Designing a minibinder for a DUF4384 domain-containing protein

The target is a DUF4384 domain-containing protein from a Pyrinomonadaceae bacterium. Its site combines a largely hydrophobic strand, the neighbouring loops and part of a helix near the N-terminus.

Target sequence: MKKQALRIFTTVAFFAVLAAAPAYAQSGSRIVGRATIPFDFVIKNEKAASGQYTVERINSSSGTTVLLLRSADGRGIEMFMPMTVQAGESVDRGKLVFHRYGDQYFLYQIWQSGDQLGHELPKSRRERVLRQEVARAMSQHQKVTIALNR

The starting binder is a helical protein of 70 residues: SYESDRRLFKQYQFLLQMEALRSLVSPFSKDSDVYKKFEKLEKRAKANPKHADKFWEEYSELFDDIMDAL

Modelled complex:
């Protein structure tokens, strides 16, 4: 078993043991959605290739969220604890939101269809540097959305 | 106010993340790097509740450190 697969399994088991009633704690992960991302991107501080991805929620506790971004070929796996943010209204269609700086894309937010709450990632060190460079050049980054389908 | 409500929501989210991190570090030795990092972060966050944004990135990095230590 690969080291990342073992860490994910251990983390899921750990959260399941700590969660509330046993029946609900044994749900494991839930697929939030699937996306085809047509560009290479950065998630947290890790590079990820273009391709097909699933977003999974691996905790069932109402108090915290741990998400897993998994590539369809199994080669890219990233686990993270995002900040929960409010949209103000329900999101009609699930989406991934990226910040774009030239040809570099940074995963920023994840929204599930029908939810009023979303998940936001902090800026990586690379994005912070690029944001400063863009500010010095008196320009702006762009936002790009990718559909996140159940 | 709207701005005040958003700040309180973020503070609550940071508290929930801190509780989750406490649970994740609890099986580690108190001498471990991740446990010590958690204690330092918890103390700083409790001392500065208005500045939740200041600690977001540190919470995320500590989670990564904990996963790497498992």
């Amino acid at each position: 078993m690969k080291k990342q697969a073992l860490r994910i399994f251990t983390t899921v088991a750990f959260f399941a043991v700590l969660a509330a009633a046993p029946a609900y704690a044994q749900s494991g992960s839930r697929i939030v959605g699937r996306a085809t991302i047509p560009f290479d991107f950065v998630i947290k501080n890790e590079k990820a290739a273009s391709g097909q991805y699933t977003v999974e929620r691996i905790n069932s506790s109402s108090g915290t969220t741990v998400l897993l971004l998994r590539s369809a070929d199994g080669r890219g796996i990233e686990m993270f604890m995002p900040m929960t943010v409010q949209a103000g209204e329900s999101v009609d269609r699930g989406k991934l939101v990226f910040h774009r700086y030239g040809d570099q894309y940074f995963l920023y937010q994840i929204w599930q269809s029908g939810d009023q709450l979303g998940h936001e990632l902090p800026k990586s060190r690379r994005e912070r540097v690029l944001r400063q460079e863009v500010a010095r050049a008196m320009s702006q980054h762009q936002k790009v959305t990718i559909a996140l389908n159940r | 106010s709207y701005e005040s409500d958003r700040r309180l929501f973020k503070q609550y989210q940071f508290l929930l993340q801190m509780e989750a991190l406490r649970s994740l570090v609890s099986p580690f030795s108190k001498d471990s790097d991740v446990y010590k990092k958690f204690e330092k972060l918890e103390k700083r966050a409790k001392a500065n509740p208005k500045h939740a944004d200041k600690f977001w990135e540190e919470y995320s990095e500590l989670f990564d450190d904990i996963m790497d230590a498992l």

All structures and outcomes here are computed, and none has been checked by experiment. Swaps always refer to the binder, and each variant is compared with the working design, the best one so far.

Q13S/W56K/E57D is predicted to be very harmful. In the starting binder, Q13 hydrogen-bonds to target T84, W56 lies against target M83 and E120 to P122, and E57 forms a salt bridge with target R128. The swaps shorten both polar side chains and replace a ring with a charge, and no reliable placement remains.

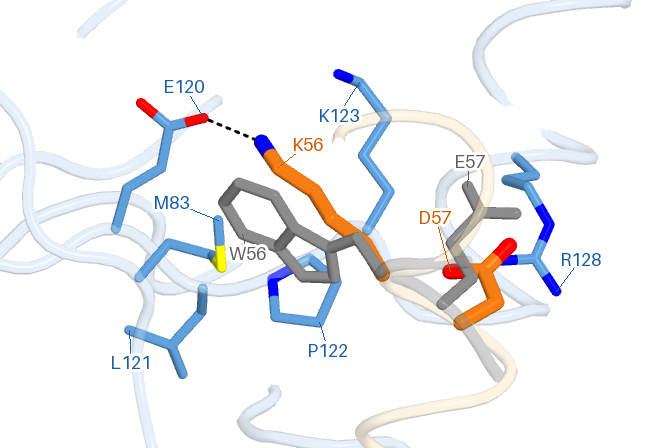
W56K and E57D near target M83, P122 and R128, with old side chains gray, new ones orange and target residues blue. The close-ups each come from a single predicted structure, whose polar contacts are dashed; some don't hold up in repeat predictions, and the text doesn't count them.

F14L/W56H/E57R comes out ahead in the prediction and becomes the working design. Position 14 loses its hold on target M83, the smaller ring at 56 keeps only M83, and R57 trades the salt bridge for a like-charge approach to target R128. These contacts do not explain the gain.

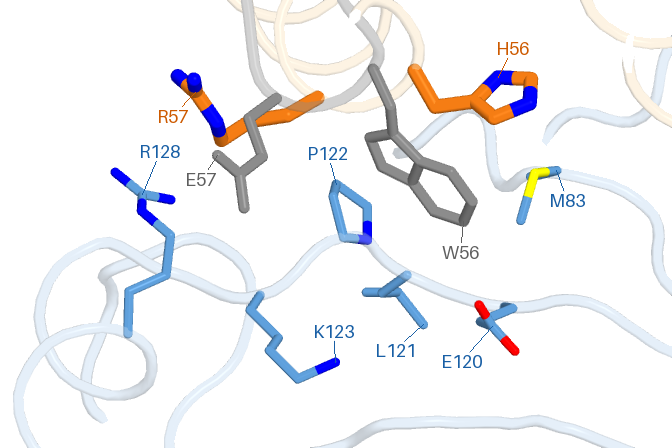
W56H and E57R beside target M83, P122 and R128.

F63L is expected to give a stronger binder and is carried forward. Leucine, in helix 3, gives up target V66 but keeps target M79, F80 and M81. The binder shifts, bringing Q13 and L14 against target M83 and adding a hydrogen bond from Q13 to the target T84 backbone. The smaller side chain may let the helices settle better on the strand.

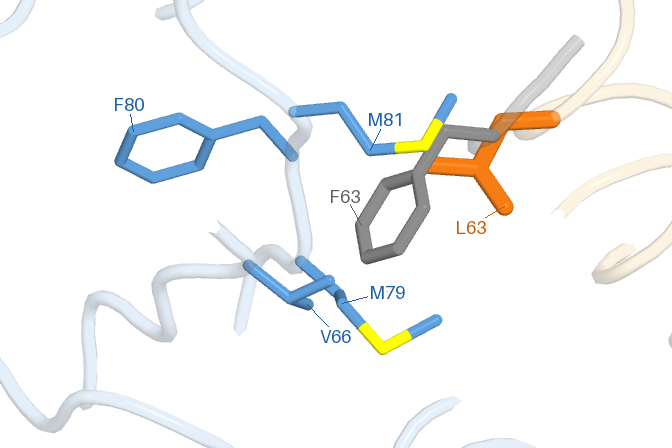
F63L with target V66, M79, F80 and M81.

For F9Y/L16V/L63Y, the predicted effect is strongly negative, and the binder's position becomes uncertain. F9 had rested on target T84 and L16 on target T64. Tyrosine puts a ring back at 63 and brings a hydroxyl to a greasy patch, a plausible but unisolated cause.

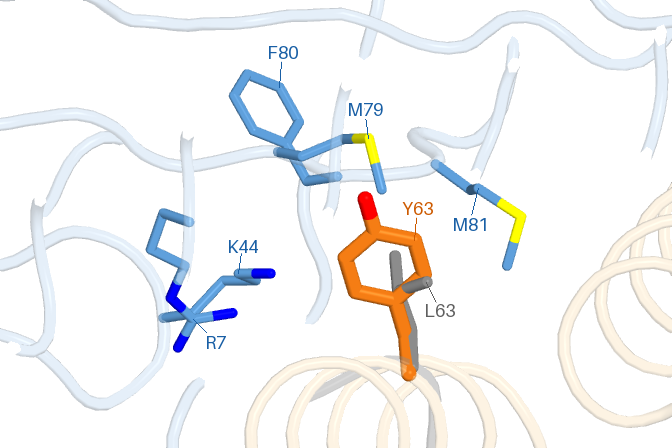
L63Y near target M79 to M81, overlaid on the earlier pose.

L21I/Y59D/E61D falls far behind in the prediction, with no dependable docking. L21 had contacted target M81, while Y59 only grazed it and E61 only grazed target N45. Altered branching at 21 could spoil the fit, and aspartates tend to weaken helices.

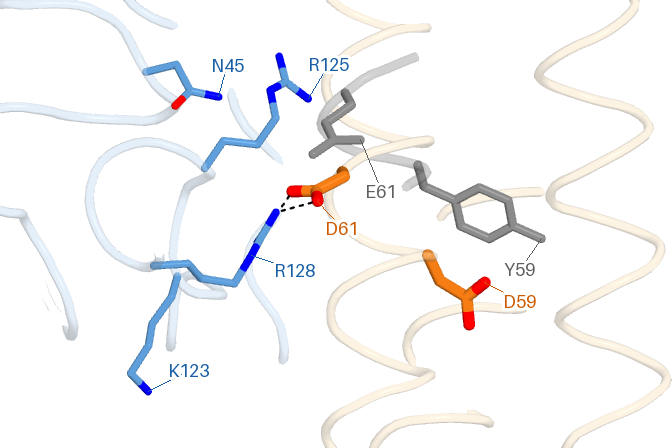
E61D and Y59D with target N45, K123, R125 and R128.

H56R/S60L/L70M is expected to be a much weaker binder, and its complex is poorly defined. In the working design, H56 hydrogen-bonds to the target M81 backbone and nestles against target P82, M83 and P122, where a long, charged arginine may not fit. The other swaps change a marginal contact at 60 and the contact of L70 with target T10.

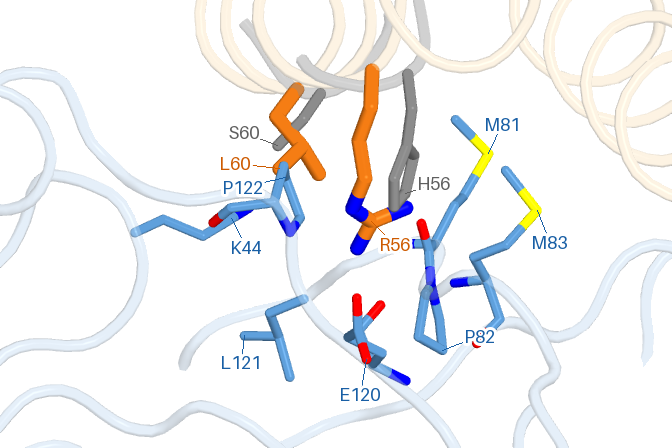
H56R and S60L near target K44, M83 and P122, overlaid on the earlier pose.

A20V/L24F/A45F is predicted to be helpful, and all three swaps enter the working design. In helix 1, V20 settles against target M81, which alanine only brushed, and F24 reaches target M79 as well as target F14. Binder E19 also gains a backbone hydrogen bond to target S61. F45 makes no lasting target contact, so fuller hydrophobic coverage by 20 and 24 is the likelier explanation.

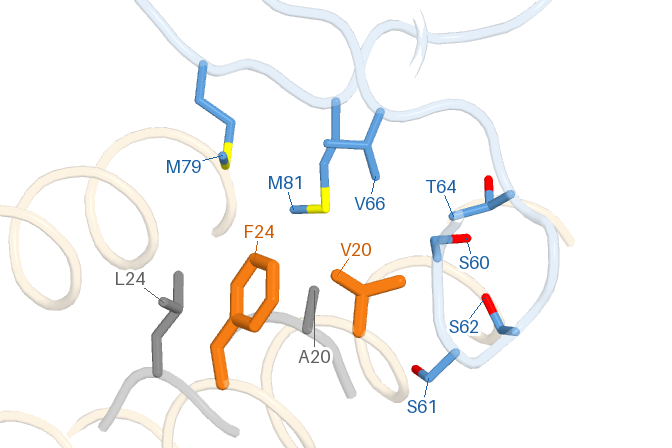
A20V and L24F with target T64, V66, M79 and M81.

L14Q/L21Y/L70N comes out far behind in the prediction, without a trustworthy pose. These leucines had covered target M83, M81 and F14, respectively. Each replacement brings a polar group to a nonpolar partner, and tyrosine adds bulk too.

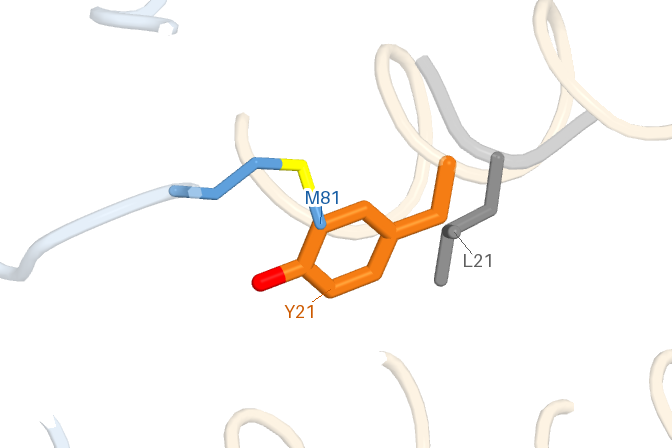
L21Y beside target M81, overlaid on the earlier pose.

F24K alone is predicted to be very harmful. The ring that spanned target F14 and M79 gives way to a charged chain, and the binder no longer docks convincingly. Burying lysine between these nonpolar residues is probably too costly.

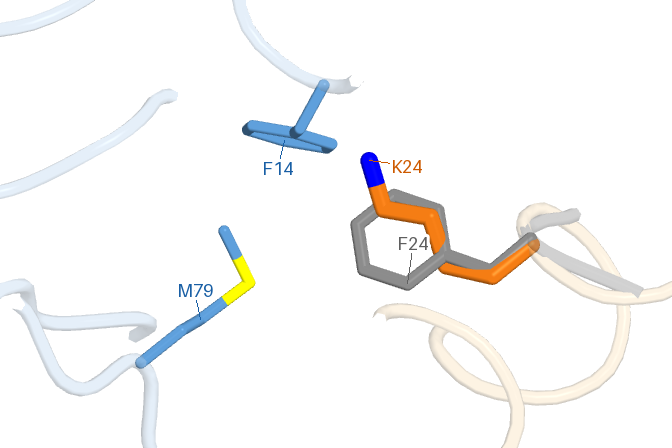
F24K with target F14 and M79, overlaid on the earlier pose.

The predicted effect of V20A/H56W/S60E is strongly negative, leaving the pose unresolved. Two swaps restore starting residues, undoing the valine against target M81 and the histidine bonded to its backbone. Tryptophan may no longer suit the shifted binder, though the new charge at 60 could also be responsible.

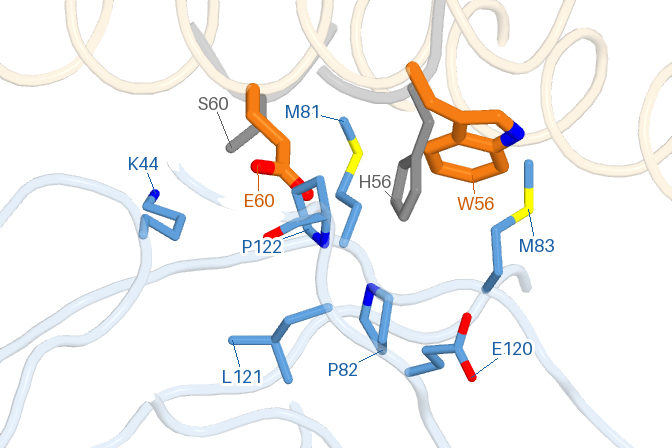
H56W and S60E near target K44, M83 and P122, overlaid on the earlier pose.

E19S/F24A/R57W is expected to be a weaker binder. W57 spreads over target K44, N45 and P122 to R125, but A24 loses target M79, and binder positions 16 and 19 lose their hydrogen bonds to target S62 and S61. The new contacts apparently do not make up for those losses.

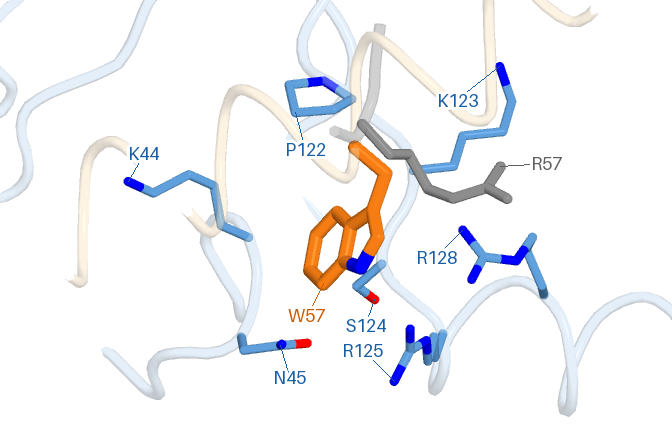
R57W with target K44, N45 and P122 to R125.

With L21N, the predicted effect is strongly negative. Asparagine is near leucine in size but polar, and the modelled complex becomes unreliable. This single swap suggests that target M81 needs a hydrophobic partner here.

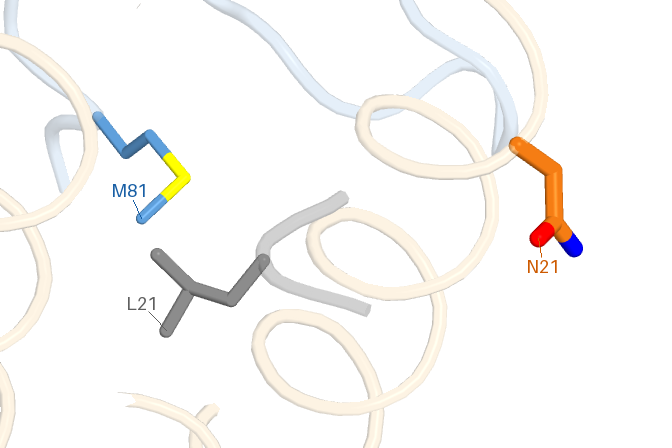
L21N beside target M81, overlaid on the earlier pose.

F24L/D53E/H56R is predicted to be very harmful and yields no credible placement. It removes both the ring on target F14 and M79 and the histidine by target P82, while D53 had no regular target contact. Leucine served at 24 in earlier working designs, and H56R has now appeared in two large drops, so suspicion leans toward arginine.

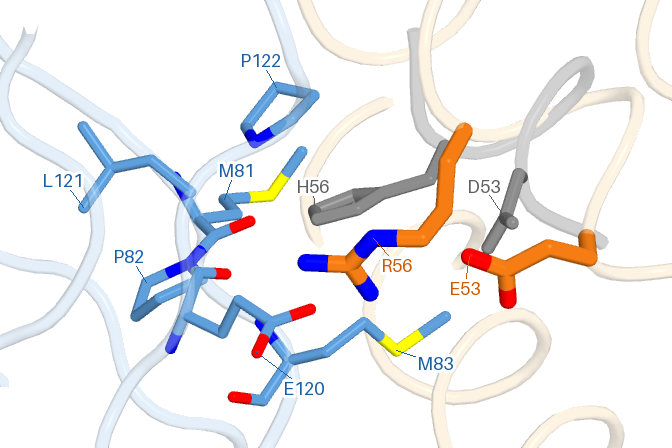
H56R and D53E near target M81 to M83 and P122, overlaid on the earlier pose.

L21K is expected to be a far weaker binder, again with no settled pose. Lysine's hydrocarbon stem evidently cannot stand in for leucine against target M81, probably because its charged tip needs water.

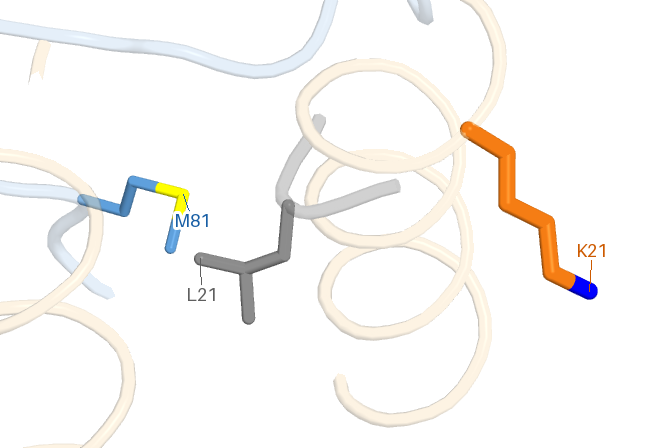
L21K beside target M81, overlaid on the earlier pose.

F9M/H56D/M67E lands far behind in the prediction, and its docking is uncertain. F9 was by now peripheral, but M67 had bridged target F14 and M79, a poor setting for a carboxylate. Aspartate at 56 also cannot donate a hydrogen bond to a backbone carbonyl as histidine can.

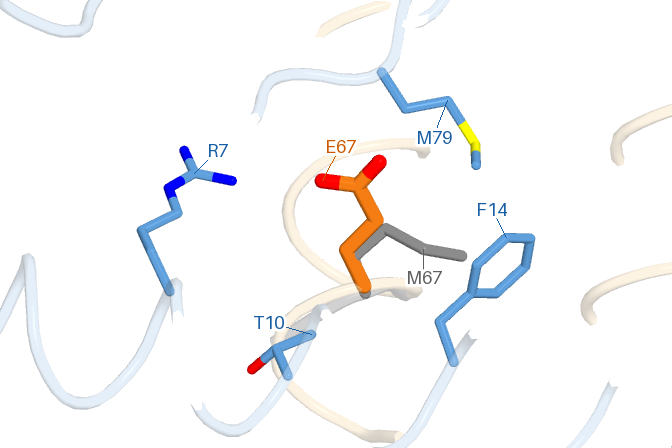
M67E with target R7, T10, F14 and M79, overlaid on the earlier pose.

M67F is predicted to be harmful. The ring keeps target F14 and M79 and adds target T10, yet in helix 1, L16 leaves target T64 and E19 loses its bond to target S61. A rigid ring may nudge the binder where flexible methionine adapts.

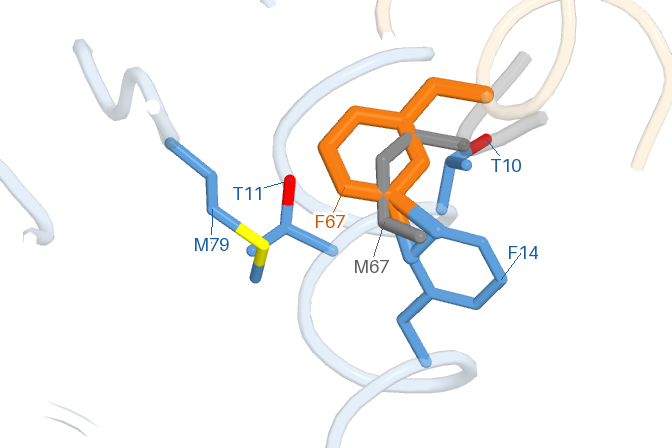
M67F with target T10, T11, F14 and M79.

For F9I/Q13L/R57P, the predicted effect is strongly negative, and no clear binding mode emerges. Leucine cannot reproduce the hydrogen bonds from Q13 to the side chain and backbone of target T84. Proline at 57, previously an arginine against target R128, may also disrupt helix 3.

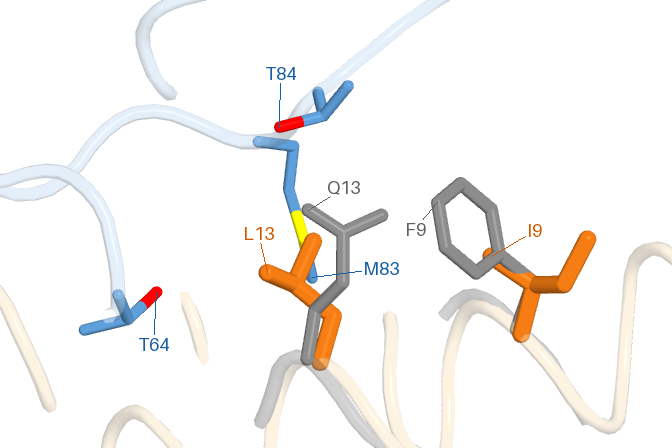
Q13L and F9I with target T64, M83 and T84, overlaid on the earlier pose.

L16D/Y59F/L63V comes out behind in the prediction. D16 loses target S62 and only skims target T64, while F59 loses a faint contact with target M81. V63 retains target M79 but not F80 or M81, suggesting that valine is too short.

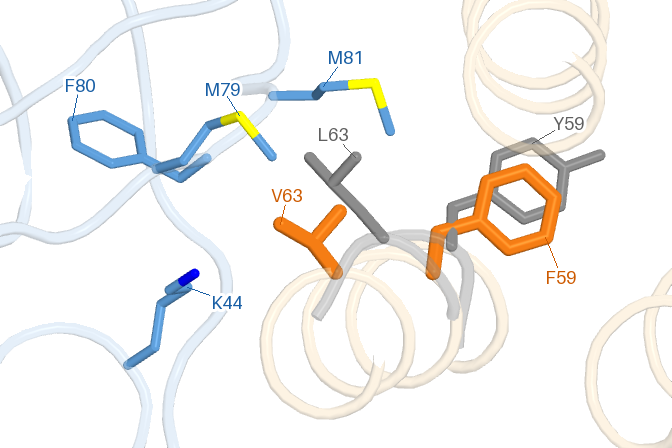
L63V and Y59F with target K44 and M79 to M81.

S23N/Y59F/L63K is expected to be a much weaker binder. It adopts a different pose, in which N23 lacks the serine's hydrogen bond to target S61 and K63 leaves the strand for target F14 and F15, with F59 also on target F14. The charge at 63 may be what drives the binder off the hydrophobic strand.

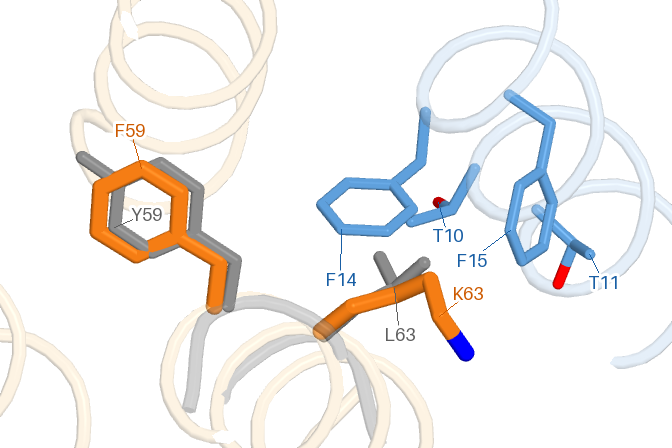
L63K and Y59F with target T10, T11, F14 and F15, the old binder overlaid on the new pose.

The best design overall carries F14L/A20V/L24F/A45F/W56H/E57R/F63L. It is far ahead of the start in the prediction, and its interface is modelled with confidence.

Final sequence: SYESDRRLFKQYQLLLQMEVLRSFVSPFSKDSDVYKKFEKLEKRFKANPKHADKFHREYSELLDDIMDAL

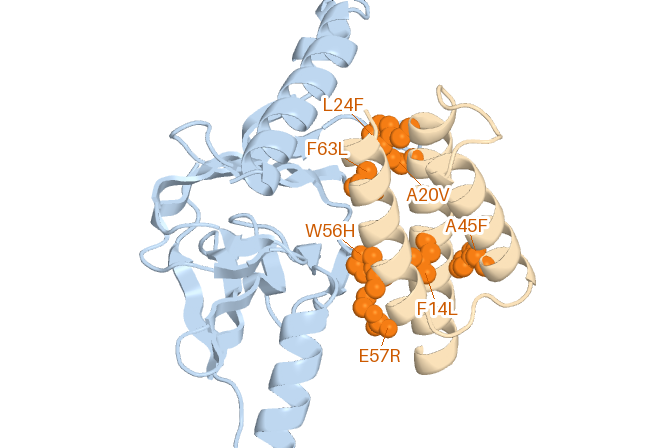
The whole final complex, with the target pale blue, the binder pale orange and side chains that differ from the start as orange spheres.

The predictions favor a binder that covers target M79 to M83 and target F14 with well-fitted hydrophobic side chains. Single swaps give the clearest support: leucine rather than asparagine or lysine at 21, phenylalanine rather than lysine at 24, leucine rather than phenylalanine at 63, and methionine rather than phenylalanine at 67. Binder L14, V20 and L70 complete this surface.

Around it, the favored design has polar anchors, although the evidence comes only from combined swaps. Binder Q13 bonds to target T84, Q17 and H56 bond to the backbone around target M81, and positions 16, 19 and 23 hold the target S61 and S62 loop. Binder D64 pairs with target K44. The predictions argue against putting charged or polar groups on the hydrophobic patch, and against adding bulk that wins a local contact while pulling helix 1 away from that loop.